Side chain substitutions in a minibinder against a SWIM-type domain protein

The target is a SWIM-type domain-containing protein from Methanobacteriaceae, or possibly one domain of it: MASRIIEGYKLYKNNDVIIEHYEPDHVIFKVKNNKNTDYYIVSMIYGYWNCDCADYQFRNQRNPGSFYCKHLQAAQFKLHDLLENKKEGNS

The starting design is a minibinder of 90 residues: QVYVKIIDKLLNFLEKLRKGKIDDKALREIVKLVEAAGPTSSKVKKLFKIHFSTFVREWEERKGKFSKDFAEELIEIFKRVRKNVFLDED

Computed backbone of the complex, before any changes:
Amino acid sequence: MASRIIEGYKLYKNNDVIIEHYEPDHVIFKVKNNKNTDYYIVSMIYGYWNCDCADYQFRNQRNPGSFYCKHLQAAQFKLHDLLENKKEGNS
Amino acid sequence: QVYVKIIDKLLNFLEKLRKGKIDDKALREIVKLVEAAGPTSSKVKKLFKIHFSTFVREWEERKGKFSKDFAEELIEIFKRVRKNVFLDED
Repeated sequence: MASRIIEGYKLYKNNDVIIEHYEPDHVIFKVKNNKNTDYYIVSMIYGYWNCDCADYQFRNQRNPGSFYCKHLQAAQFKLHDLLENKKEGNS
Repeated sequence: QVYVKIIDKLLNFLEKLRKGKIDDKALREIVKLVEAAGPTSSKVKKLFKIHFSTFVREWEERKGKFSKDFAEELIEIFKRVRKNVFLDED
């Protein structure tokens, strides 16, 4: 059984995360899920993460913020890149 | 560099796990240290906390049964997270 962290990292490394919109507190990602025609929408708005996939939505209805699906993990690794590049560009 | 020290403890736990040794007390200590560190405004530290909480949940769901291959991949991931956390504190 694959880990959500590991699967998310693989999605990220495979370039399956696309930045749709980027502002410091409003980021929208598209994340592929092995089907060429399907994307899940992942958002980070003022620190609040959301993904429109069933795994995230079902598990977070009762306790928001307690679960992060592989699509959220993938977007979060992409965000690491953006933050790392910003830091390097500032030096 | 509280978060860097926490991540170093996590990497040590994962190295033991890669060798087939489960240091359950060390993991529980790391959980307490993350909780004691409290809230942060740092985006990279918030990302670490999310990655870590997801790992802990998966560790519990699997009752601590992670493969050596998973330990190797997690070490790679958390080394990268450590780098970003270290750079953020400068």

Binder helices 3 and 4 lie against two helical stretches of the target, one near its N-terminus (R4 to K13) and one near its C-terminus (Q73 to E88). All structures and binding changes here are computed, and none is measured. Each round is compared with the parent, the best design so far, and residues belong to the binder unless marked as the target's.

Assume T54N and F70I are introduced. Is binding predicted to drop? No, it stays about level, and the parent is kept. On helix 3, N54 preserves threonine's contact with target I5 and hydrogen bond to target Q73, and also reaches target Y68. On helix 4, I70 only grazes target I6, where phenylalanine rests firmly. E58 loses its salt bridge to target R4 while N84 gains a hydrogen bond to target E84, so gains and losses may cancel.

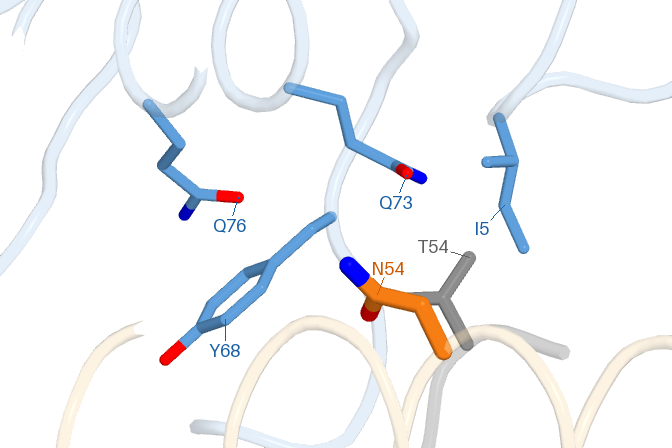
T54N, with the old side chain gray, the new one orange, and target I5, Y68, Q73 and Q76 blue. Each close-up shows one of several predicted models, with close polar atoms joined by dashes; some don't hold up in repeat predictions, and the text doesn't count them.

Do V44T, E58D and I77V together impair binding? Yes, predicted binding is impaired, and they are set aside. On helix 3, polar T44 loosens valine's contact with target L83, while D58 retains glutamate's bonds to target S3 and R4. On helix 4, the smaller V77 no longer reaches target I6. Thinner hydrophobic packing is a plausible cause, though no substitution is tested alone.

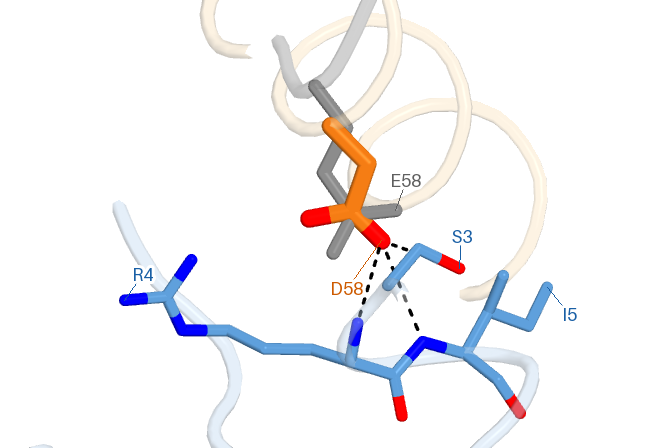
E58D beside target S3, R4 and I5.

Is E76L damaging to the interaction? It is; predicted binding suffers, and the parent stays. E76 on helix 4 forms a salt bridge with target K13, whereas leucine finds no lasting partner. In this parent, the likely cost is giving up a charge pair with no packing at that position in return.

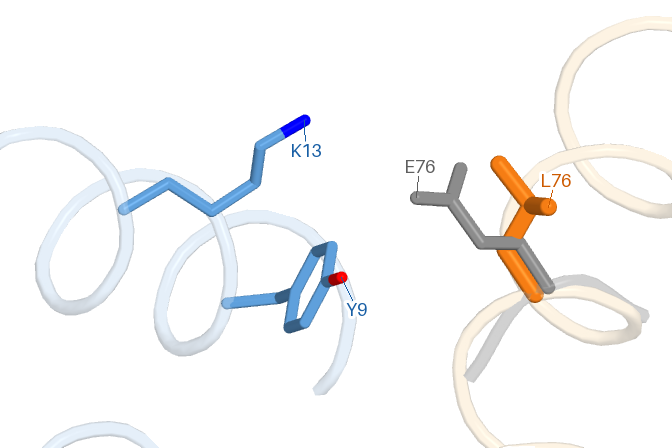
E76L with target Y9 and K13.

How would E58W change the interaction? It is predicted to weaken it greatly, so E58 remains. The glutamate hydrogen bonds to target S3 and the backbone of target R4, and pairs with that arginine's charge. An acid suits the start of a helix, where backbone NH groups are exposed, and a bulky indole probably cannot fill that role. The variant cannot be placed reliably, so its own contacts are unknown.

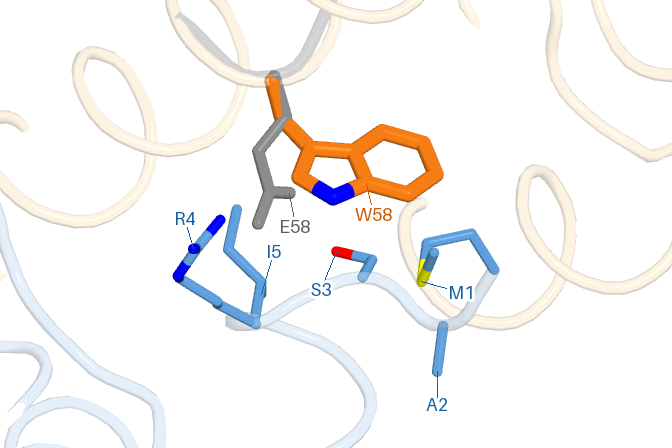
E58W laid onto the parent's pose, with target M1 through I5.

Suppose F70V and L74F are made. Is binding predicted to drop? Yes, sharply, and neither is kept. In the parent, both helix 4 residues lean on target I6, and L74 also meets target I5. The variant has no trustworthy bound arrangement. Shrinking one side chain while enlarging its neighbor a turn away may spoil the fit to these isoleucines.

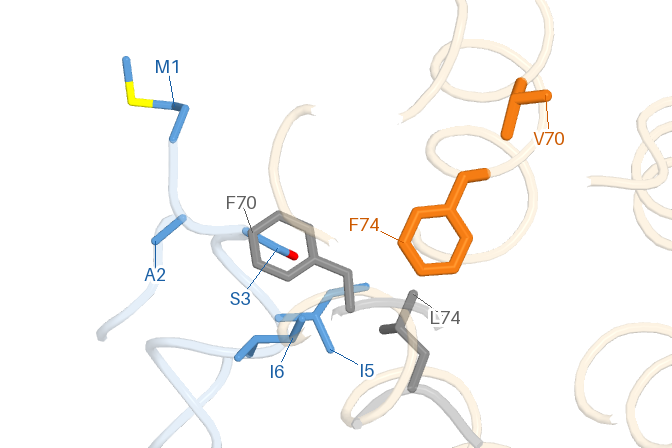
F70V and L74F laid onto the parent's pose, near target S3, I5 and I6.

Do F70E and R80K impair binding? No, they improve predicted binding, and this variant becomes the parent. E70 still lies against target I6, so that contact needs no aromatic ring. Farther along helix 4, K80 keeps arginine's hydrogen bond and packing with target Y12 and its salt bridge to target D81, but drops the bridge to target E84. E58 and E61 also lose their bridges to target R4. These contacts do not explain the gain.

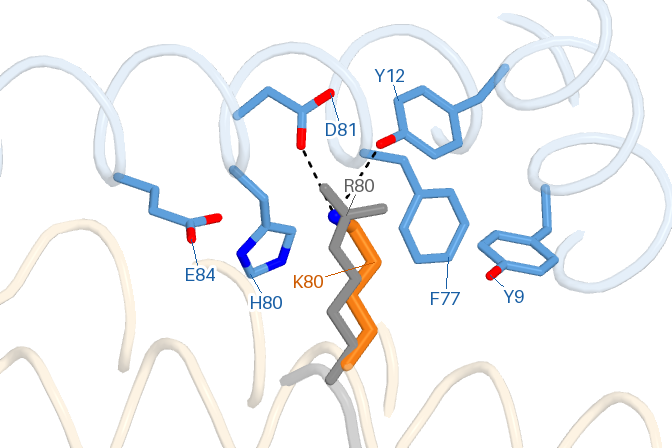
R80K among target Y12, H80, D81 and E84.

Does D88W damage binding? It doesn't; predicted binding improves, and W88 is carried forward. Near the end of helix 4, aspartate touches target K87 and pairs with its charge. Tryptophan instead spreads across target L83, K86 and K87 and hydrogen bonds to the backbone of target L83. Covering a leucine and the hydrocarbon stems of two lysines appears to be worth more than the salt bridge.

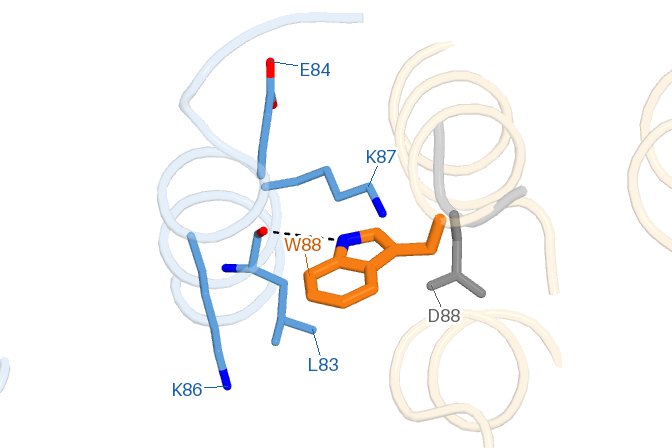
D88W with target L83, E84, K86 and K87.

How would L74S and E76L change the interaction? They would weaken it severely in the prediction, and the parent stands. There, L74 contacts target I6, and E76 now rests on target Y9 and hydrogen bonds to it. No dependable placement emerges for the variant. E76L is already unfavorable in the starting design, and a small polar serine may add to the harm by removing hydrophobic cover.

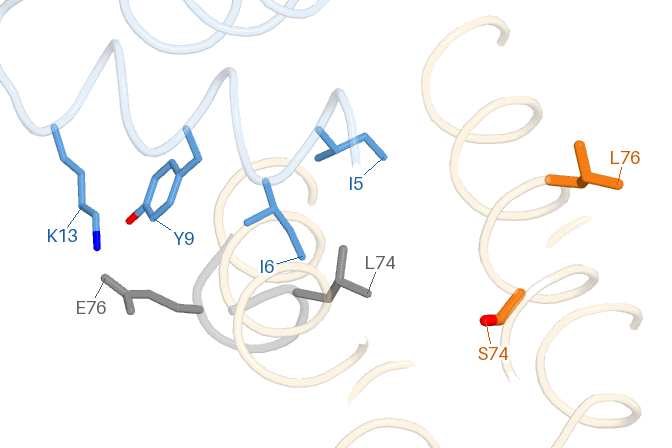
E76L and L74S laid onto the parent's pose, with target I5, I6, Y9 and K13.

Assume E76M and W88N are introduced. Is binding predicted to drop? Yes, by a large margin, and both are discarded. M76 stays against target Y9 without the hydrogen bond. N88 touches only target K87, giving up tryptophan's hold on target L83 and K86. New salt bridges elsewhere do not appear to compensate, and this round alone cannot divide the loss between the two substitutions.

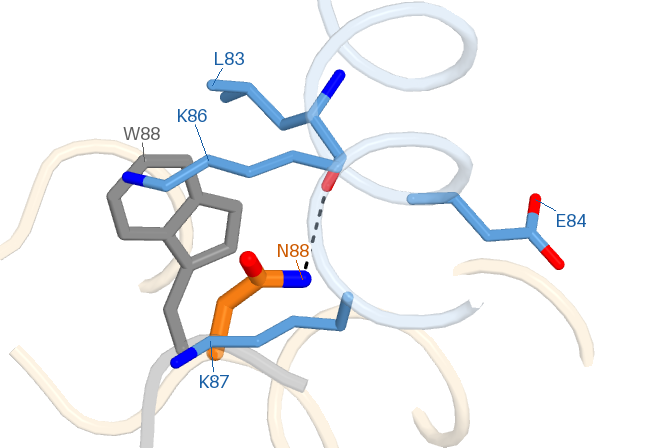
W88N beside target L83, E84, K86 and K87.

Do K43M, R57Q and E73I impair binding? No, predicted binding improves, and all three enter the parent. On helix 3, M43 trades lysine's hydrogen bond to the backbone of target P24 for packing against target M44 and L79, while keeping target L83. Q57 removes a positive charge near target R59, keeps a hydrogen bond to the backbone of target S66, and adds one to target R4. On helix 4, I73 stays on target I6 and exchanges a salt bridge with target K13 for contact with target Y9. Better hydrophobic matching and less repulsion may both contribute.

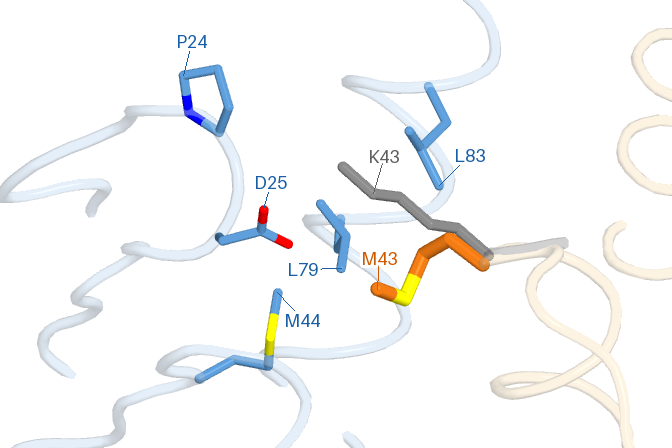
K43M among target P24, M44, L79 and L83.

Is E76M alone damaging? It isn't; predicted binding is stable, and the parent keeps E76. Methionine loses the hydrogen bond to target Y9 and only brushes that residue, so the bond seems dispensable here. This points to W88N as the main cause of the earlier large drop, although the parents differ.

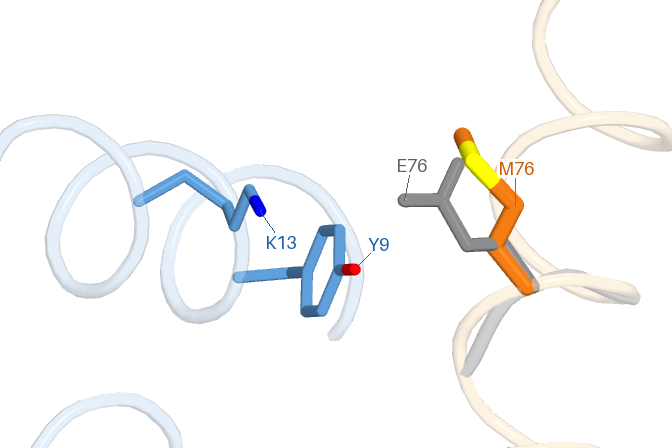
E76M with target Y9 and K13.

How would E61S, E76F and L87F change the interaction? They are predicted to weaken it and are not kept. S61 on helix 3 loses the salt bridge to target R4, and F76 meets target Y9 without a hydrogen bond. Late in helix 4, F87 replaces leucine's packing against target E88 with a backbone hydrogen bond to target K87. I73 also slips off target Y9 and W88 off target K86, so the new rings may disturb their neighbors.

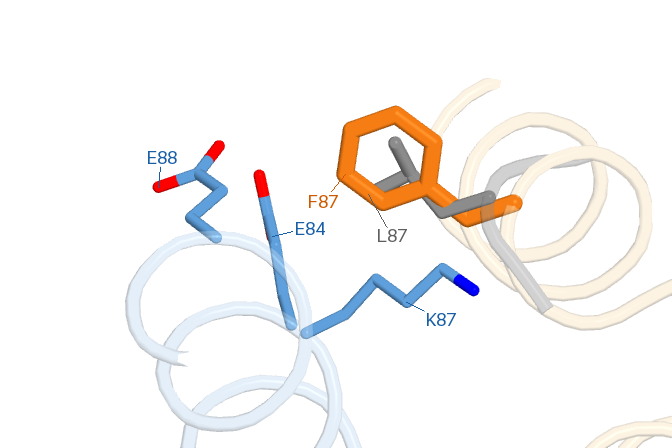
L87F near target E84, K87 and E88.

Suppose V44F and Q57H are made. Is binding predicted to drop? Yes, it drops, and the parent stays. F44 extends beyond valine's partner, target L83, to target E84 and K87. H57, however, loses glutamine's hydrogen bonds to target R4 and S66, and E58 loses its salt bridge to the same arginine. The polar losses may outweigh the wider packing, or the ring may itself fit poorly.

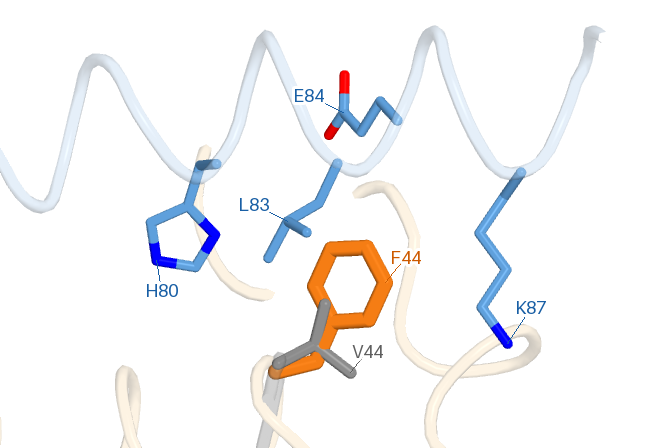
V44F with target H80, L83, E84 and K87.

Do E58L and N84R impair binding? Yes, predicted binding is badly impaired, and neither goes forward. L58 still touches target S3 and R4 but makes none of glutamate's polar bonds. On helix 4, R84 gains salt bridges to target D81 and E84 but gives up asparagine's hydrogen bonds to target H80, and K80 parts from target Y12. The added charge pairs apparently cannot offset the losses at both ends of the site.

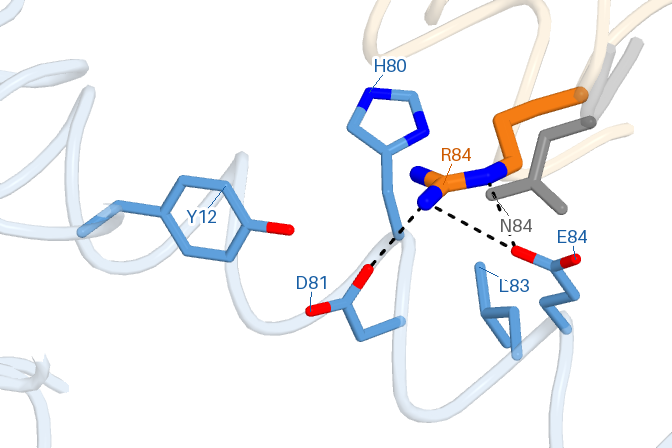
N84R among target Y12, H80, D81 and E84.

Does K83Y damage binding? It doesn't; predicted binding holds steady, and K83 is retained. This helix 4 lysine forms salt bridges with target E84 and E88, while tyrosine lies against both and hydrogen bonds to the latter. The two ways of meeting this acidic patch seem roughly equivalent.

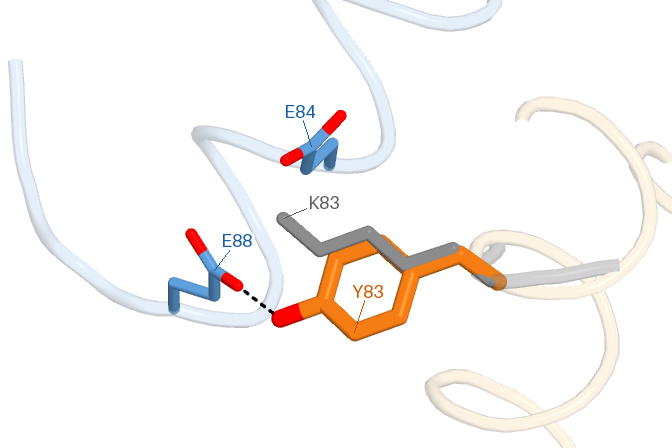
K83Y beside target E84 and E88.

How would E61D change the interaction? It likely wouldn't change it, according to the prediction, and the parent stays. Aspartate keeps the charge but is one carbon shorter and loses the salt bridge to target R4. That bridge probably adds little, perhaps because Q57 and E58 already engage the arginine.

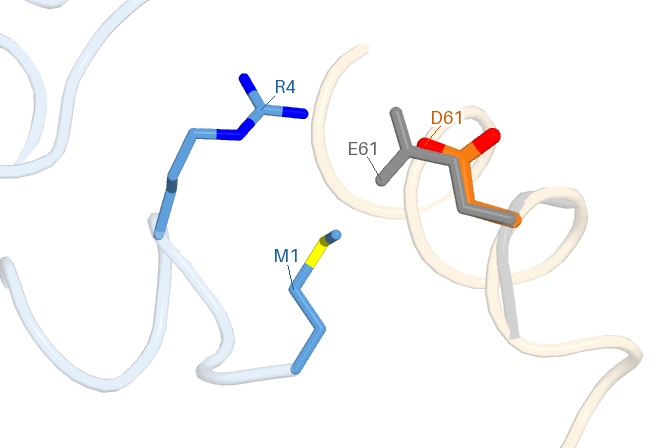
E61D with target M1 and R4.

Assume H51T, F55M and E58S are introduced. Is binding predicted to drop? Yes, and these helix 3 substitutions are left out. T51 keeps contact with target F77 and reaches target I5, but swaps histidine's hydrogen bonds to target Q73 and H80 for one to target Q76. M55 just skims target I5, where F55 has no stable contact, and S58 scarcely reaches target S3 and R4. The lost polar bonds at 51 and 58 are the likeliest causes.

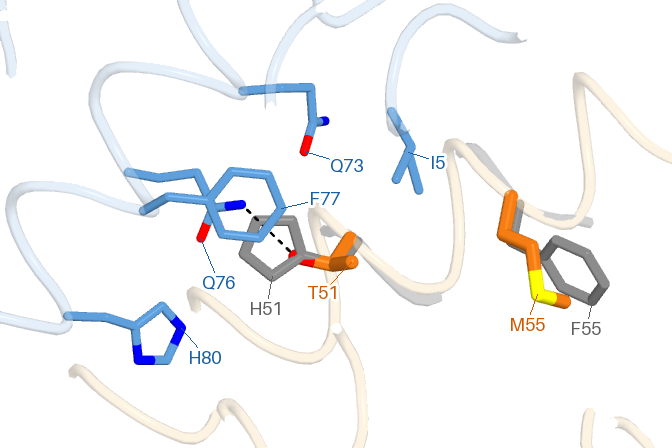
H51T and F55M with target I5, Q73, Q76, F77 and H80.

The best design overall carries K43M, R57Q, F70E, E73I, R80K and D88W, and is predicted to bind far better than the start, through a confidently modelled interface: QVYVKIIDKLLNFLEKLRKGKIDDKALREIVKLVEAAGPTSSMVKKLFKIHFSTFVQEWEERKGKFSKDEAEILIEIFKKVRKNVFLWED

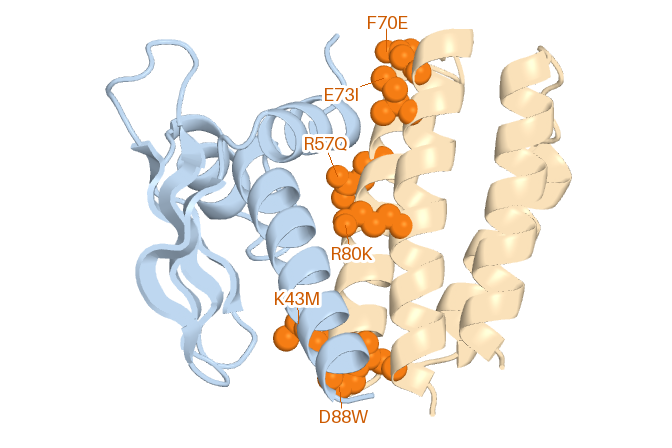
The final complex, with the target pale blue, the binder pale orange, and side chains that differ from the start as orange spheres.

What does this target want from a binder? The predictions favor hydrophobic cover on both target helices. The clearest case is tryptophan at 88, across target L83, K86 and K87. M43, V44 and L47 cover the patch around target L79 and L83, while I73, L74 and I77 cover target I5, I6 and Y9. Support for these six comes only from grouped substitutions or modelled contacts.

The favored polar groups are glutamate at 58 for target S3 and R4, neutral glutamine at 57, H51 and N84 for hydrogen bonds to target H80, and lysine at 80 for target Y12 and D81. Of these positions, only 58 is tested alone. There is room for aspartate at 61, methionine at 76 and tyrosine at 83, so not every salt bridge or hydrogen bond is needed.

The predictions argue against tryptophan at 58 and leucine at 76. With less certainty about the individual cause, they also disfavor removing the acid at 58 in other ways, replacing L74 with serine or phenylalanine, and shrinking W88 to asparagine.